Target, YdgH/BhsA/McbA-like domain containing protein from *Serratia marcescens*, numbered along the sequence shown: MKFKVILITLGLFSASAFSAQEITRSEIHQYNKTGNVSISSFRGSFDGALNELRNKVSNKGGEYYRVSSLATSGDSSHWSGTAVIYEKK
Starting antibody, heavy-chain then light-chain variable domain, each numbered sequentially from its own first residue: VH: EVKLLESGPGLVAPSESLSITCTISGFSLTSHGVSWIRQPPGKGLEWLGVIKSSGSTDFNSLFKSRLSITRDNSKSQVFLEMDSLQTDDTAMYYCAKLKSVIYFDYWGQGTSVTVSS VL: EIVMTQSPKFMSTSIGDRVNITCKATQNVEIFLTWYQQKPGQSPQALIFLATNRATGVPARFTGSGSGTDFTLTINNVKSEDLADYFCLQLDNLPPTFGSGTKLEIK

Predicted complex (target, then binder):
């Protein structure tokens, strides 16, 4: 089968399964800035902090983002940072 | 435990092709991209390209015409193919795990490739 | 392509000293600067990512600072195991580019 049904289903799953996608500076010219999100004293790992920023972007309906700051105090497990939200032009 | 291990031919004749396999464990190729980076003797590091978690690739434009990067997710392997090698392609070749789009957090031990007749 | 220039190229220091290694980018790379250590015969290992954050297991005597185009790796209380080459990496723009390197020797 070639199978229009399968392709349509995959397309729907792609659209419905989106998670905000991180982009590089070399890609920014293809996008418009639409907002930002931040975390403050987020307790967890670096991966947890990245996921929290991505989740906040997704919760605002953002499809694309770029981390603009993300740091902790020394060996602290409390992260603060910001991400910029983008949409395709 | 995250590990990467390169396996390559060691010695390649000029104008021949290079094939290197990166075998990974401790993470999934569908979760993190893998980059290829080389280090010529006594010189700095050169990024060759990446296969991203999506399966899409990006290449350094200096090498793009000669490079192919593919993977087998079920075998946890990434493959580097490079054509038309010359003596200045002699280097240590590394695969490295891409952490987000931020940096390479784990590197393989590298495999030495010498291009010589 | 963004050129990353490191200084100094070579440094000889004594145990207990403080060492500064700089990395300058030809374009703004914001905070997307990583410092690597490569000990003789080994592959690179991350020290500092996002300009200031120590990688897991890296001693507190390694610190990173800077943003934009000027970055510094500081090694306080140098130890004999710090004998290595040090490289910066920018991964803000493709292609990712590495600094020219700094060879640190211990007297």
């Amino acid at each position: 089968m070639k199978f229009k049904v399968i392709l349509i289903t995959l397309g729907l799953f792609s659209a419905s399964a989106f998670s905000a996608q991180e982009i590089t500076r070399s890609e920014i010219h293809q996008y418009n800035k639409t907002g930002n999100v931040s975390i403050s004293s987020f307790r967890g790992s670096f991966d947890g902090a990245l996921n929290e920023l991505r989740n906040k972007v997704s919760n605002k309906g953002g499809e694309y983002y770029r981390v603009s700051s993300l740091a902790t105090s020394g060996d602290s497990s409390h992260w603060s940072g910001t991400a910029v939200i983008y949409e395709k032009k | 435990e995250v590990k990467l291990l390169e396996s390559g031919p060691g010695l390649v004749a000029p104008s021949e092709s290079l094939s290197i396999t990166c075998t990974i464990s401790g993470f999934s190729l569908t979760s993190h991209g893998v980059s290829w980076i080389r280090q010529p003797p006594g010189k700095g590091l050169e990024w060759l390209g990446v296969i991203k978690s999506s399966g899409s690739t990006d290449f350094n434009s200096l090498f793009k015409s000669r490079l192919s990067i593919t993977r087998d997710n079920s075998k946890s392997q990434v493959f580097l193919e490079m054509d038309s090698l010359q003596t200045d392609d002699t280097a240590m070749y590394y695969c490295a795990k891409l952490k987000s789009v931020i940096y390479f957090d784990y590197w393989g031990q590298g495999t030495s490739v010498t291009v010589s007749s | 392509e963004i050129v990353m220039t490191q200084s100094p190229k070579f440094m000889s220091t004594s145990i207990g000293d403080r060492v500064n290694i700089t990395c300058k980018a030809t374009q703004n790379v914001e905070i997307f600067l990583t410092w690597y250590q490569q000990k003789p015969g080994q592959s690179p290992q991350a020290l500092i990512f996002l300009a200031t954050n120590r990688a897991t297991g890296v001693p507190a005597r390694f610190t990173g600072s800077g943003s934009g185009t000027d970055f510094t790796l500081t090694i306080n209380n140098v130890k004999s195991e710090d004998l290595a080459d040090y490289f910066c990496l920018q991964l803000d723009n493709l292609p990712p580019t590495f600094g020219s390197g700094t060879k640190l020797e211990i007297k």

Every structure and every binding effect described here is computed, not measured, so experiments might tell a different story.

## Light-chain D92S

What happens when light-chain D92, an acidic residue in CDR-L3, becomes a small, neutral serine?

Prediction: the edit leaves computed binding about level, so the starting design remains the running best. D92 packs against target R25, shares a backbone-to-backbone H-bond with it, and forms salt bridges with target R25 and R66. S92 keeps the backbone bond and makes an H-bond to R66, but light-chain E30 loses its salt bridge with R25. The remaining polar contacts may offset the lost charge.

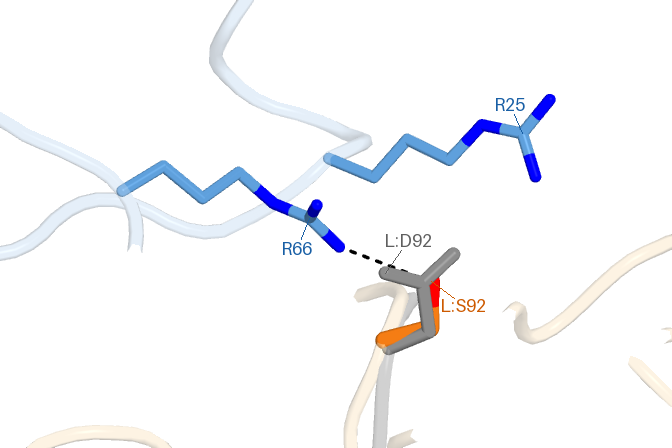
Light-chain D92S beside target R25 and R66, with the old side chain in gray, the new one in orange and target residues in blue. Throughout, dashed lines are the polar contacts of just the one model drawn; the description keeps to bonds found in a majority of the models.

## Light-chain F32Y

Light-chain F32 lies in CDR-L1. Does adding a hydroxyl to its aromatic ring help, hurt or make no difference?

Prediction: the candidate comes out ahead, and F32Y is carried forward. F32 packs on target R66. Y32 keeps that packing and adds a side-chain H-bond to the backbone of target V67. Nearby, light-chain N93 and L94 each gain an H-bond to target S26. The likely reason is that tyrosine keeps the ring while giving it a polar group to use.

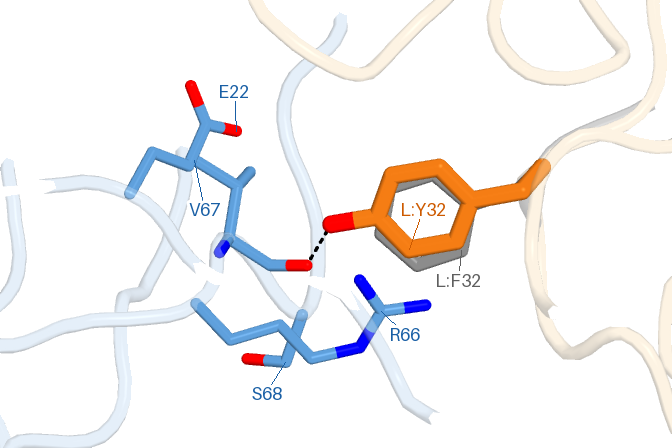
Light-chain F32Y, with target E22, R66, V67 and S68.

## Heavy-chain K99M

Heavy-chain K99 sits in CDR-H3. What follows from replacing its positive charge with methionine's uncharged, hydrophobic side chain?

Prediction: no clear change in binding is expected, and the running best stays as it was. K99 packs on target F46 and forms a salt bridge with target D47. M99 gives up the salt bridge but packs on both residues. Light-chain F49 also gains packing on target W79, and light-chain N53 an H-bond to the backbone of target T72. Hydrophobic contact may compensate for the missing charge pair.

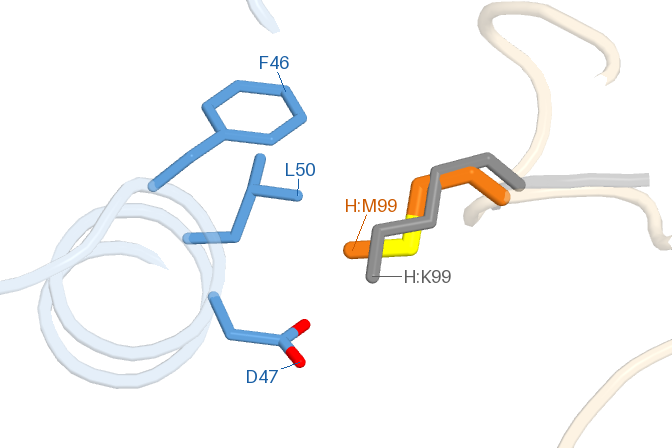
Heavy-chain K99M, with target F46, D47 and L50.

## Heavy-chain V101L

Also in CDR-H3, heavy-chain V101 becomes leucine, a slightly larger hydrophobic residue. Is the extra bulk welcome?

Prediction: predicted affinity is higher, and V101L joins the running best. V101 packs on target E22 and T24, whereas L101 packs on E22 and I23. Light-chain L94 loses its packing on target S26. The gain plausibly comes from the larger side chain reaching hydrophobic I23.

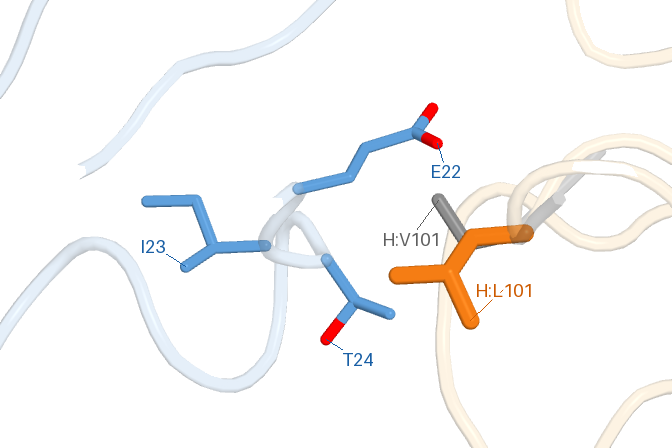
Heavy-chain V101L, with target E22, I23 and T24.

## Light-chain N28D, F49Y and T52V

Three light-chain edits arrive together: N28D in CDR-L1, F49Y in the framework and T52V in CDR-L2. How does the combination fare?

Prediction: this candidate is a poorer predicted binder, so none of the three is kept. F49 packs on target F46 and W79, but Y49 packs only on F46. Residue 28 stays at the fringe of target R25, and residue 52 at the fringe of target A71, before and after. The lost W79 contact is the clearest difference, though the result cannot be pinned on any one edit.

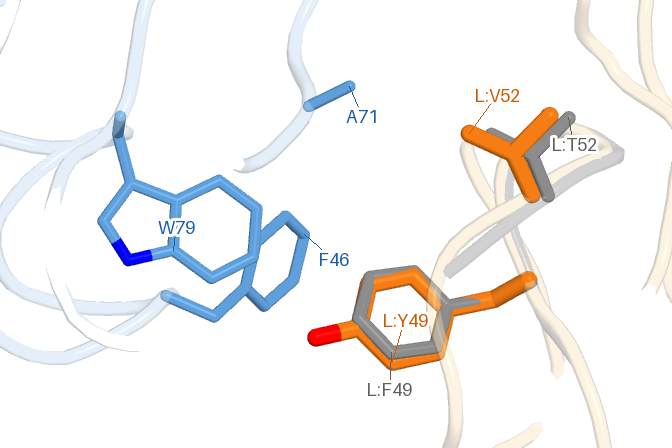
Light-chain F49Y and T52V, with target F46, A71 and W79.

## Heavy-chain K99M, beside L101

The running best now carries heavy-chain L101. Does K99M behave differently with this new neighbor in CDR-H3?

Prediction: binding is again computed to be about level, and K99 stays. As before, the salt bridge with target D47 gives way to packing on target F46 and D47. This time the backbone of heavy-chain L101 gains an H-bond to target E22. The same trade of charge for hydrophobic contact probably explains the balance.

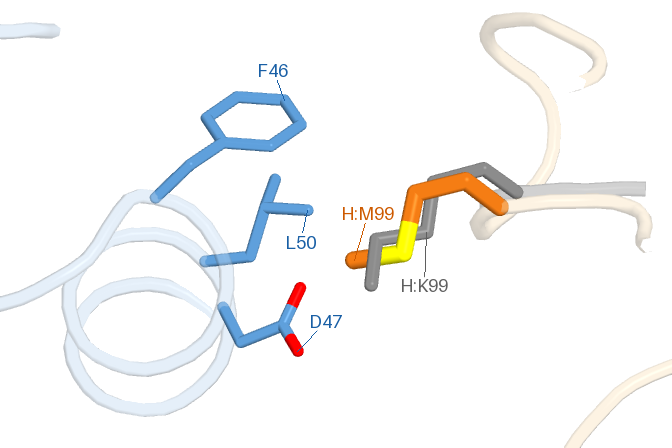
Heavy-chain K99M in the L101 background, with target F46, D47 and L50.

## Light-chain D92Y

Light-chain D92 in CDR-L3 has already been tried as serine. What if it becomes a large aromatic tyrosine?

Prediction: the edit is computed to be strongly unfavorable, and D92 is retained. The aspartate makes a backbone bond, packing and salt bridges with target R25, plus a salt bridge with target R66. With Y92 the model settles on no reliable placement, so its contacts cannot be read. Since the smaller, also uncharged serine came out level, tyrosine's bulk is a likelier culprit than loss of charge alone.

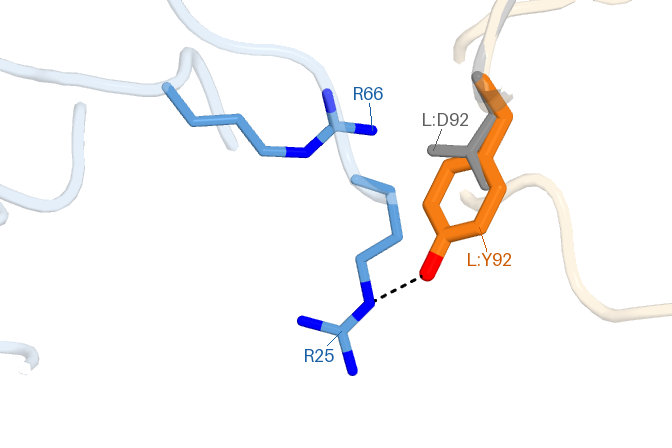
Light-chain D92Y, with target R25 and R66.

## Heavy-chain I102R

Heavy-chain I102 is a hydrophobic residue in CDR-H3. Can a long, positively charged arginine take its place?

Prediction: the candidate comes out far behind, and I102 stays. The isoleucine packs on target L50. The arginine version has no dependable modelled pose, leaving no new contacts to interpret. A charged side chain is probably a poor match for a spot beside hydrophobic L50.

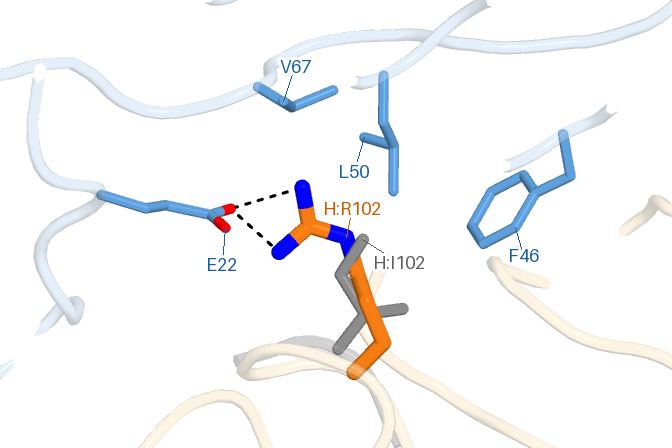
Heavy-chain I102R, with target E22, F46, L50 and V67.

## Heavy-chain K99M with light-chain A51I and N93S

Here K99M in CDR-H3 is joined by two light-chain edits, A51I in CDR-L2 and N93S in CDR-L3. What does the trio do?

Prediction: the combination is predicted to boost binding, and all three edits are carried forward. M99 replaces the salt bridge to target D47 with packing on target F46 and D47. Position 51 has no steady target contact in either form. N93 makes H-bonds to target S26, while S93 only grazes R25 and S26. Elsewhere, the backbone of heavy-chain L101 gains an H-bond to target E22, and light-chain I31 packs on target V67. K99M alone came out level twice, so the gain may lie in a light-chain edit or in the combination; these contacts do not settle it.

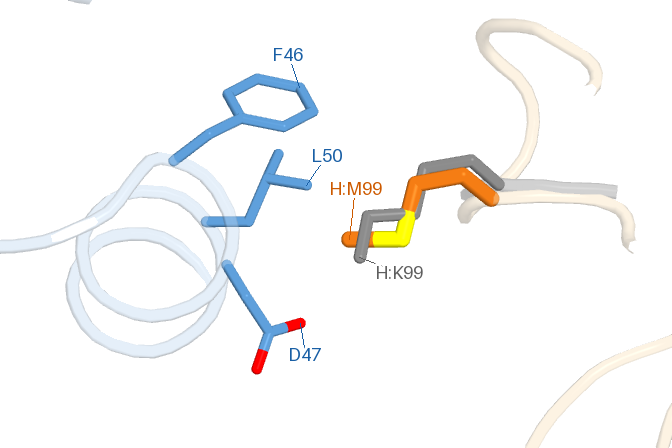
Heavy-chain K99M from the three-edit candidate, with target F46, D47 and L50.

## Light-chain Y32V

Light-chain Y32, in CDR-L1, becomes valine, which is smaller and has neither ring nor hydroxyl. Is that enough for this position?

Prediction: the edit is computed to diminish binding severely, so Y32 stays. The tyrosine packs on target R66 and H-bonds to the backbone of target V67. V32 only brushes R66 and cannot make the V67 bond. A new H-bond from the backbone of light-chain N28 to target R25 does not rescue the prediction. Losing both ring and hydroxyl is the probable cause.

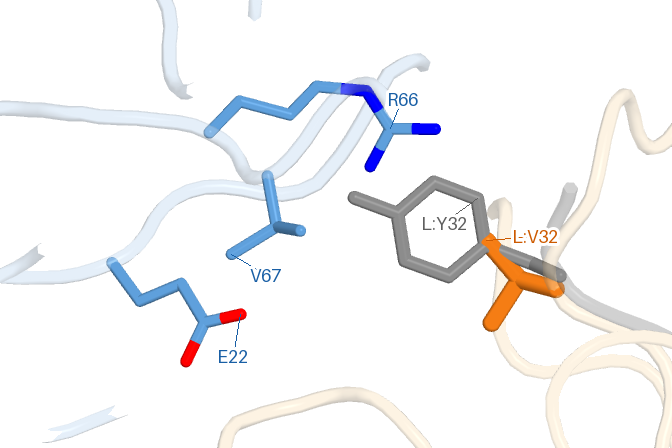
Light-chain Y32V, with target E22, R66 and V67.

## Heavy-chain H32Y

Heavy-chain H32 lies in CDR-H1. Would a tyrosine here change anything?

Prediction: binding is expected to stay about the same, and H32 is kept. The histidine has no steady target contact in this model, while Y32 makes an H-bond to target D47. The contacts do not explain why that added bond brings no predicted gain.

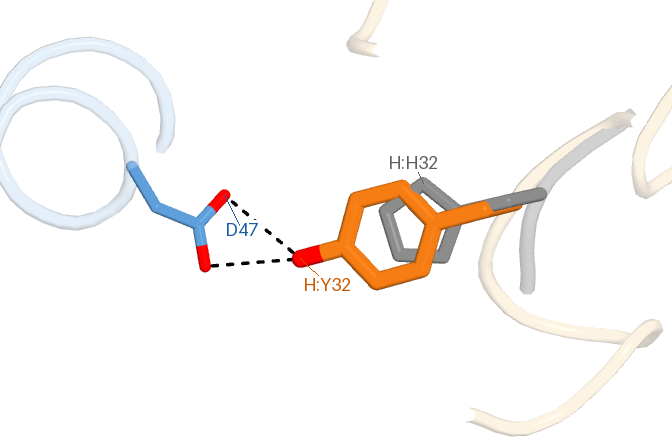
Heavy-chain H32Y, with target D47.

## Heavy-chain S53A

In CDR-H2, heavy-chain S53 loses its hydroxyl to become alanine. Does the interface notice?

Prediction: the two versions are computed to bind about equally, and S53 remains. Neither serine nor alanine makes a steady contact with the target. So small a change away from the contact surface would plausibly matter little.

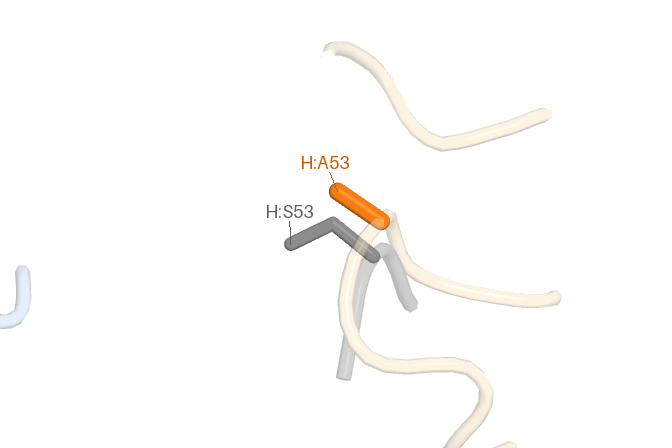
Heavy-chain S53A, with no target residue close enough to be drawn.

## Heavy-chain S100G

Heavy-chain S100, in CDR-H3, becomes glycine and loses its side chain altogether. What is the effect?

Prediction: the candidate is a better predicted binder, and S100G is carried forward. This happens despite apparent losses: S100 makes an H-bond to target E22, whereas G100 only skims E22 and L50, and heavy-chain I102 no longer packs on L50. The listed contacts do not account for the gain.

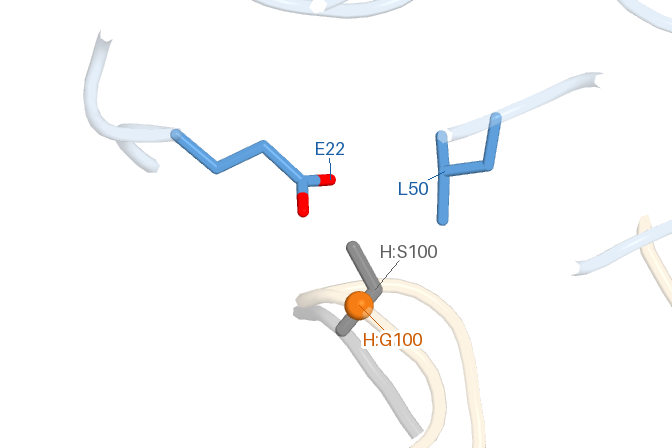
Heavy-chain S100G, with target E22 and L50.

## Light-chain F49M

Light-chain F49, in the framework, becomes methionine: still hydrophobic, but no longer aromatic. Is hydrophobicity sufficient?

Prediction: predicted affinity is lower, and F49 stays. The phenylalanine packs on target F46 and W79, while M49 keeps only F46. The surroundings shift too. Heavy-chain M99 swaps packing on F46 for packing on target L50, light-chain I31 loses target V67, and light-chain N53 loses target A71. Heavy-chain I102 gains packing on L50, and heavy-chain Y103 an H-bond to target D47. The missing aromatic ring is a reasonable explanation.

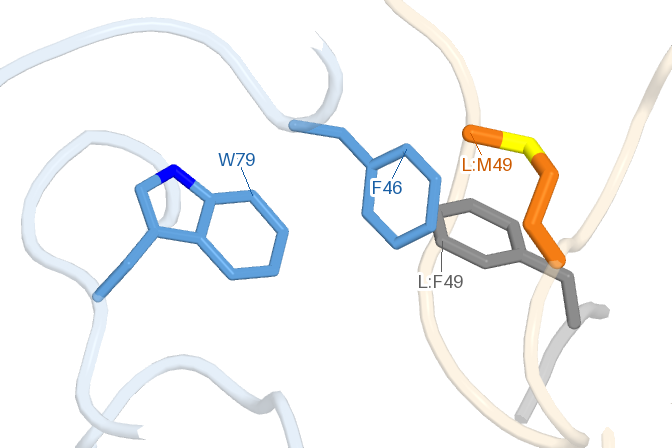
Light-chain F49M, with target F46 and W79.

## Heavy-chain G100N

Heavy-chain G100 in CDR-H3 is now given a polar side chain, asparagine. Do the contacts it can form pay off?

Prediction: the edit is computed to be strongly unfavorable, so G100 stays. N100 does form an H-bond to target E22 and packs on E22 and L50, where glycine barely reaches. Heavy-chain I102 also packs on L50, but loses target F46, and the backbone H-bond from heavy-chain L101 to E22 disappears. Asparagine's size may be what disturbs these neighbors.

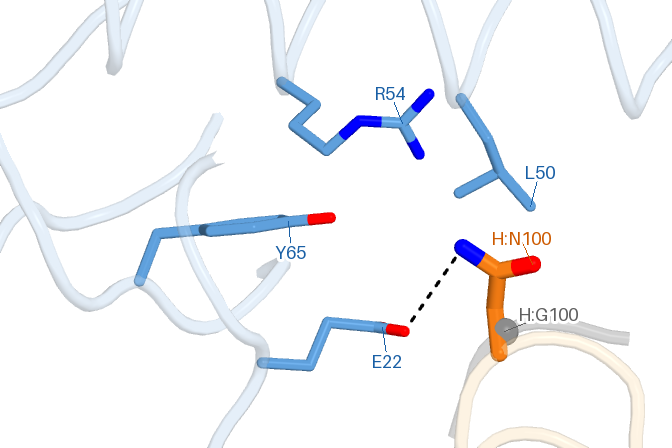
Heavy-chain G100N, with target E22, L50, R54 and Y65.

## Light-chain I31V

Light-chain I31, in CDR-L1, is trimmed to valine. How much does the smaller hydrophobic side chain matter?

Prediction: the candidate comes out about level, and I31 is retained. The isoleucine packs on target V67, S68 and S69, while V31 makes only marginal contact with V67 and S68. The hydrophobic character is preserved, which may be why the reduced contact costs so little in the model.

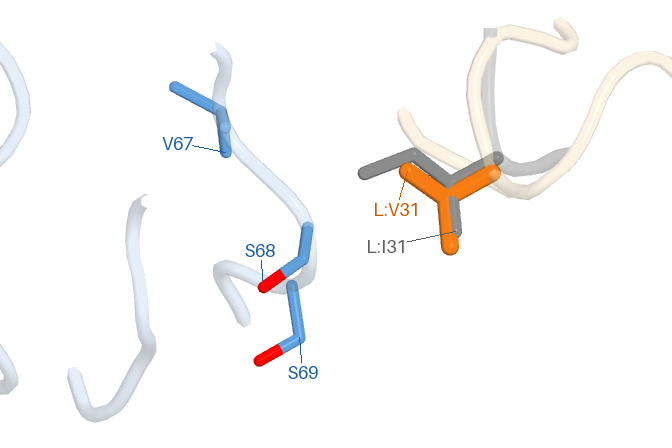
Light-chain I31V, with target V67, S68 and S69.

## Light-chain Y32G

What if light-chain Y32 in CDR-L1 loses its whole side chain and becomes glycine?

Prediction: the candidate comes out far behind, and Y32 stays. Its packing on target R66 and H-bond to the backbone of target V67 both vanish, and G32 has no steady target contact. Light-chain N53 also loses its H-bonds to the backbones of target L70 and T72 and its packing on A71. New packing by heavy-chain M99 on target L50 and light-chain L94 on target T24 does not make up the difference. As with valine, the absent aromatic ring and hydroxyl are the likely cause.

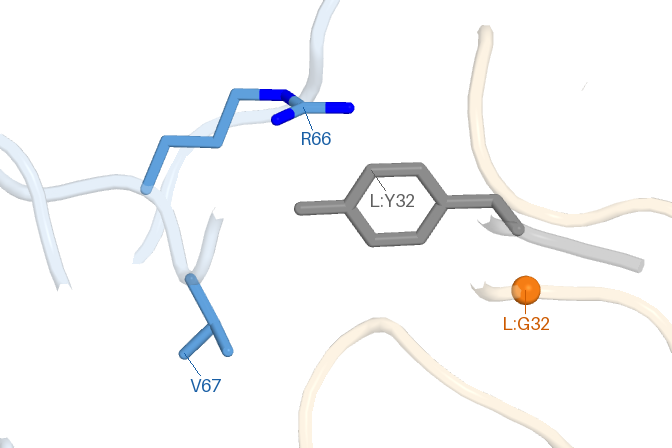
Light-chain Y32G, with target R66 and V67.

## Heavy-chain G100A with light-chain N53D and D92T

Three edits come together: G100A in CDR-H3, N53D in CDR-L2 and D92T in CDR-L3. Does the running best tolerate them?

Prediction: the combination is computed to diminish binding sharply, and none is kept. In the running best, G100 merely skims target E22 and L50, N53 H-bonds to the backbones of target L70 and T72 and packs on A71 and W79, and D92 holds target R25 and R66. The edited candidate has no trustworthy modelled pose, so neither its contacts nor the share of blame for each edit can be read.

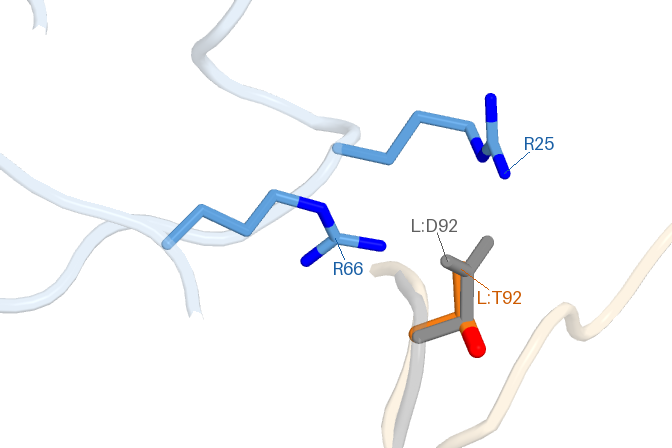
Light-chain D92T laid onto the earlier design's pose, with target R25 and R66.

## The overall best and what this target wants

The overall best carries heavy-chain K99M, S100G and V101L with light-chain F32Y, A51I and N93S, and is predicted to bind far better than the start: VH: EVKLLESGPGLVAPSESLSITCTISGFSLTSHGVSWIRQPPGKGLEWLGVIKSSGSTDFNSLFKSRLSITRDNSKSQVFLEMDSLQTDDTAMYYCAKLMGLIYFDYWGQGTSVTVSS VL: EIVMTQSPKFMSTSIGDRVNITCKATQNVEIYLTWYQQKPGQSPQALIFLITNRATGVPARFTGSGSGTDFTLTINNVKSEDLADYFCLQLDSLPPTFGSGTKLEIK

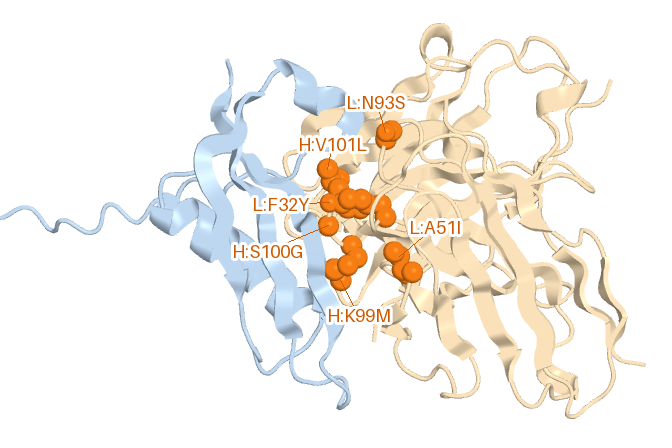
The whole final complex, with the target in pale blue, the binder in pale orange and the side chains that differ from the start as orange spheres.

On the light chain, the predictions favor tyrosine at position 32, where a ring meets target R66 and a hydroxyl reaches the V67 backbone; avoid valine or glycine there. Phenylalanine suits position 49, against target F46 and W79. Methionine is predicted to be worse, and tyrosine was tried only in a losing combination. Position 31 accepts isoleucine or valine.

Target R25 and R66 favor acidic or small polar partners. At position 92, keep aspartate; serine came out level in the starting design, tyrosine is strongly disfavored, and threonine was never isolated. E30 and N53 also make polar contacts worth preserving, though neither was tested alone.

On the heavy chain, CDR-H3 wants leucine over valine at 101, near target I23, and a hydrophobic residue rather than arginine at 102. Position 100 favors glycine over serine and, more strongly, over asparagine, so extra contacts there are no guarantee of a better prediction. Position 99 tolerates lysine or methionine. Heavy-chain H32Y and S53A make little predicted difference. The benefit of light-chain A51I and N93S remains uncertain, because they were tested only together and alongside K99M.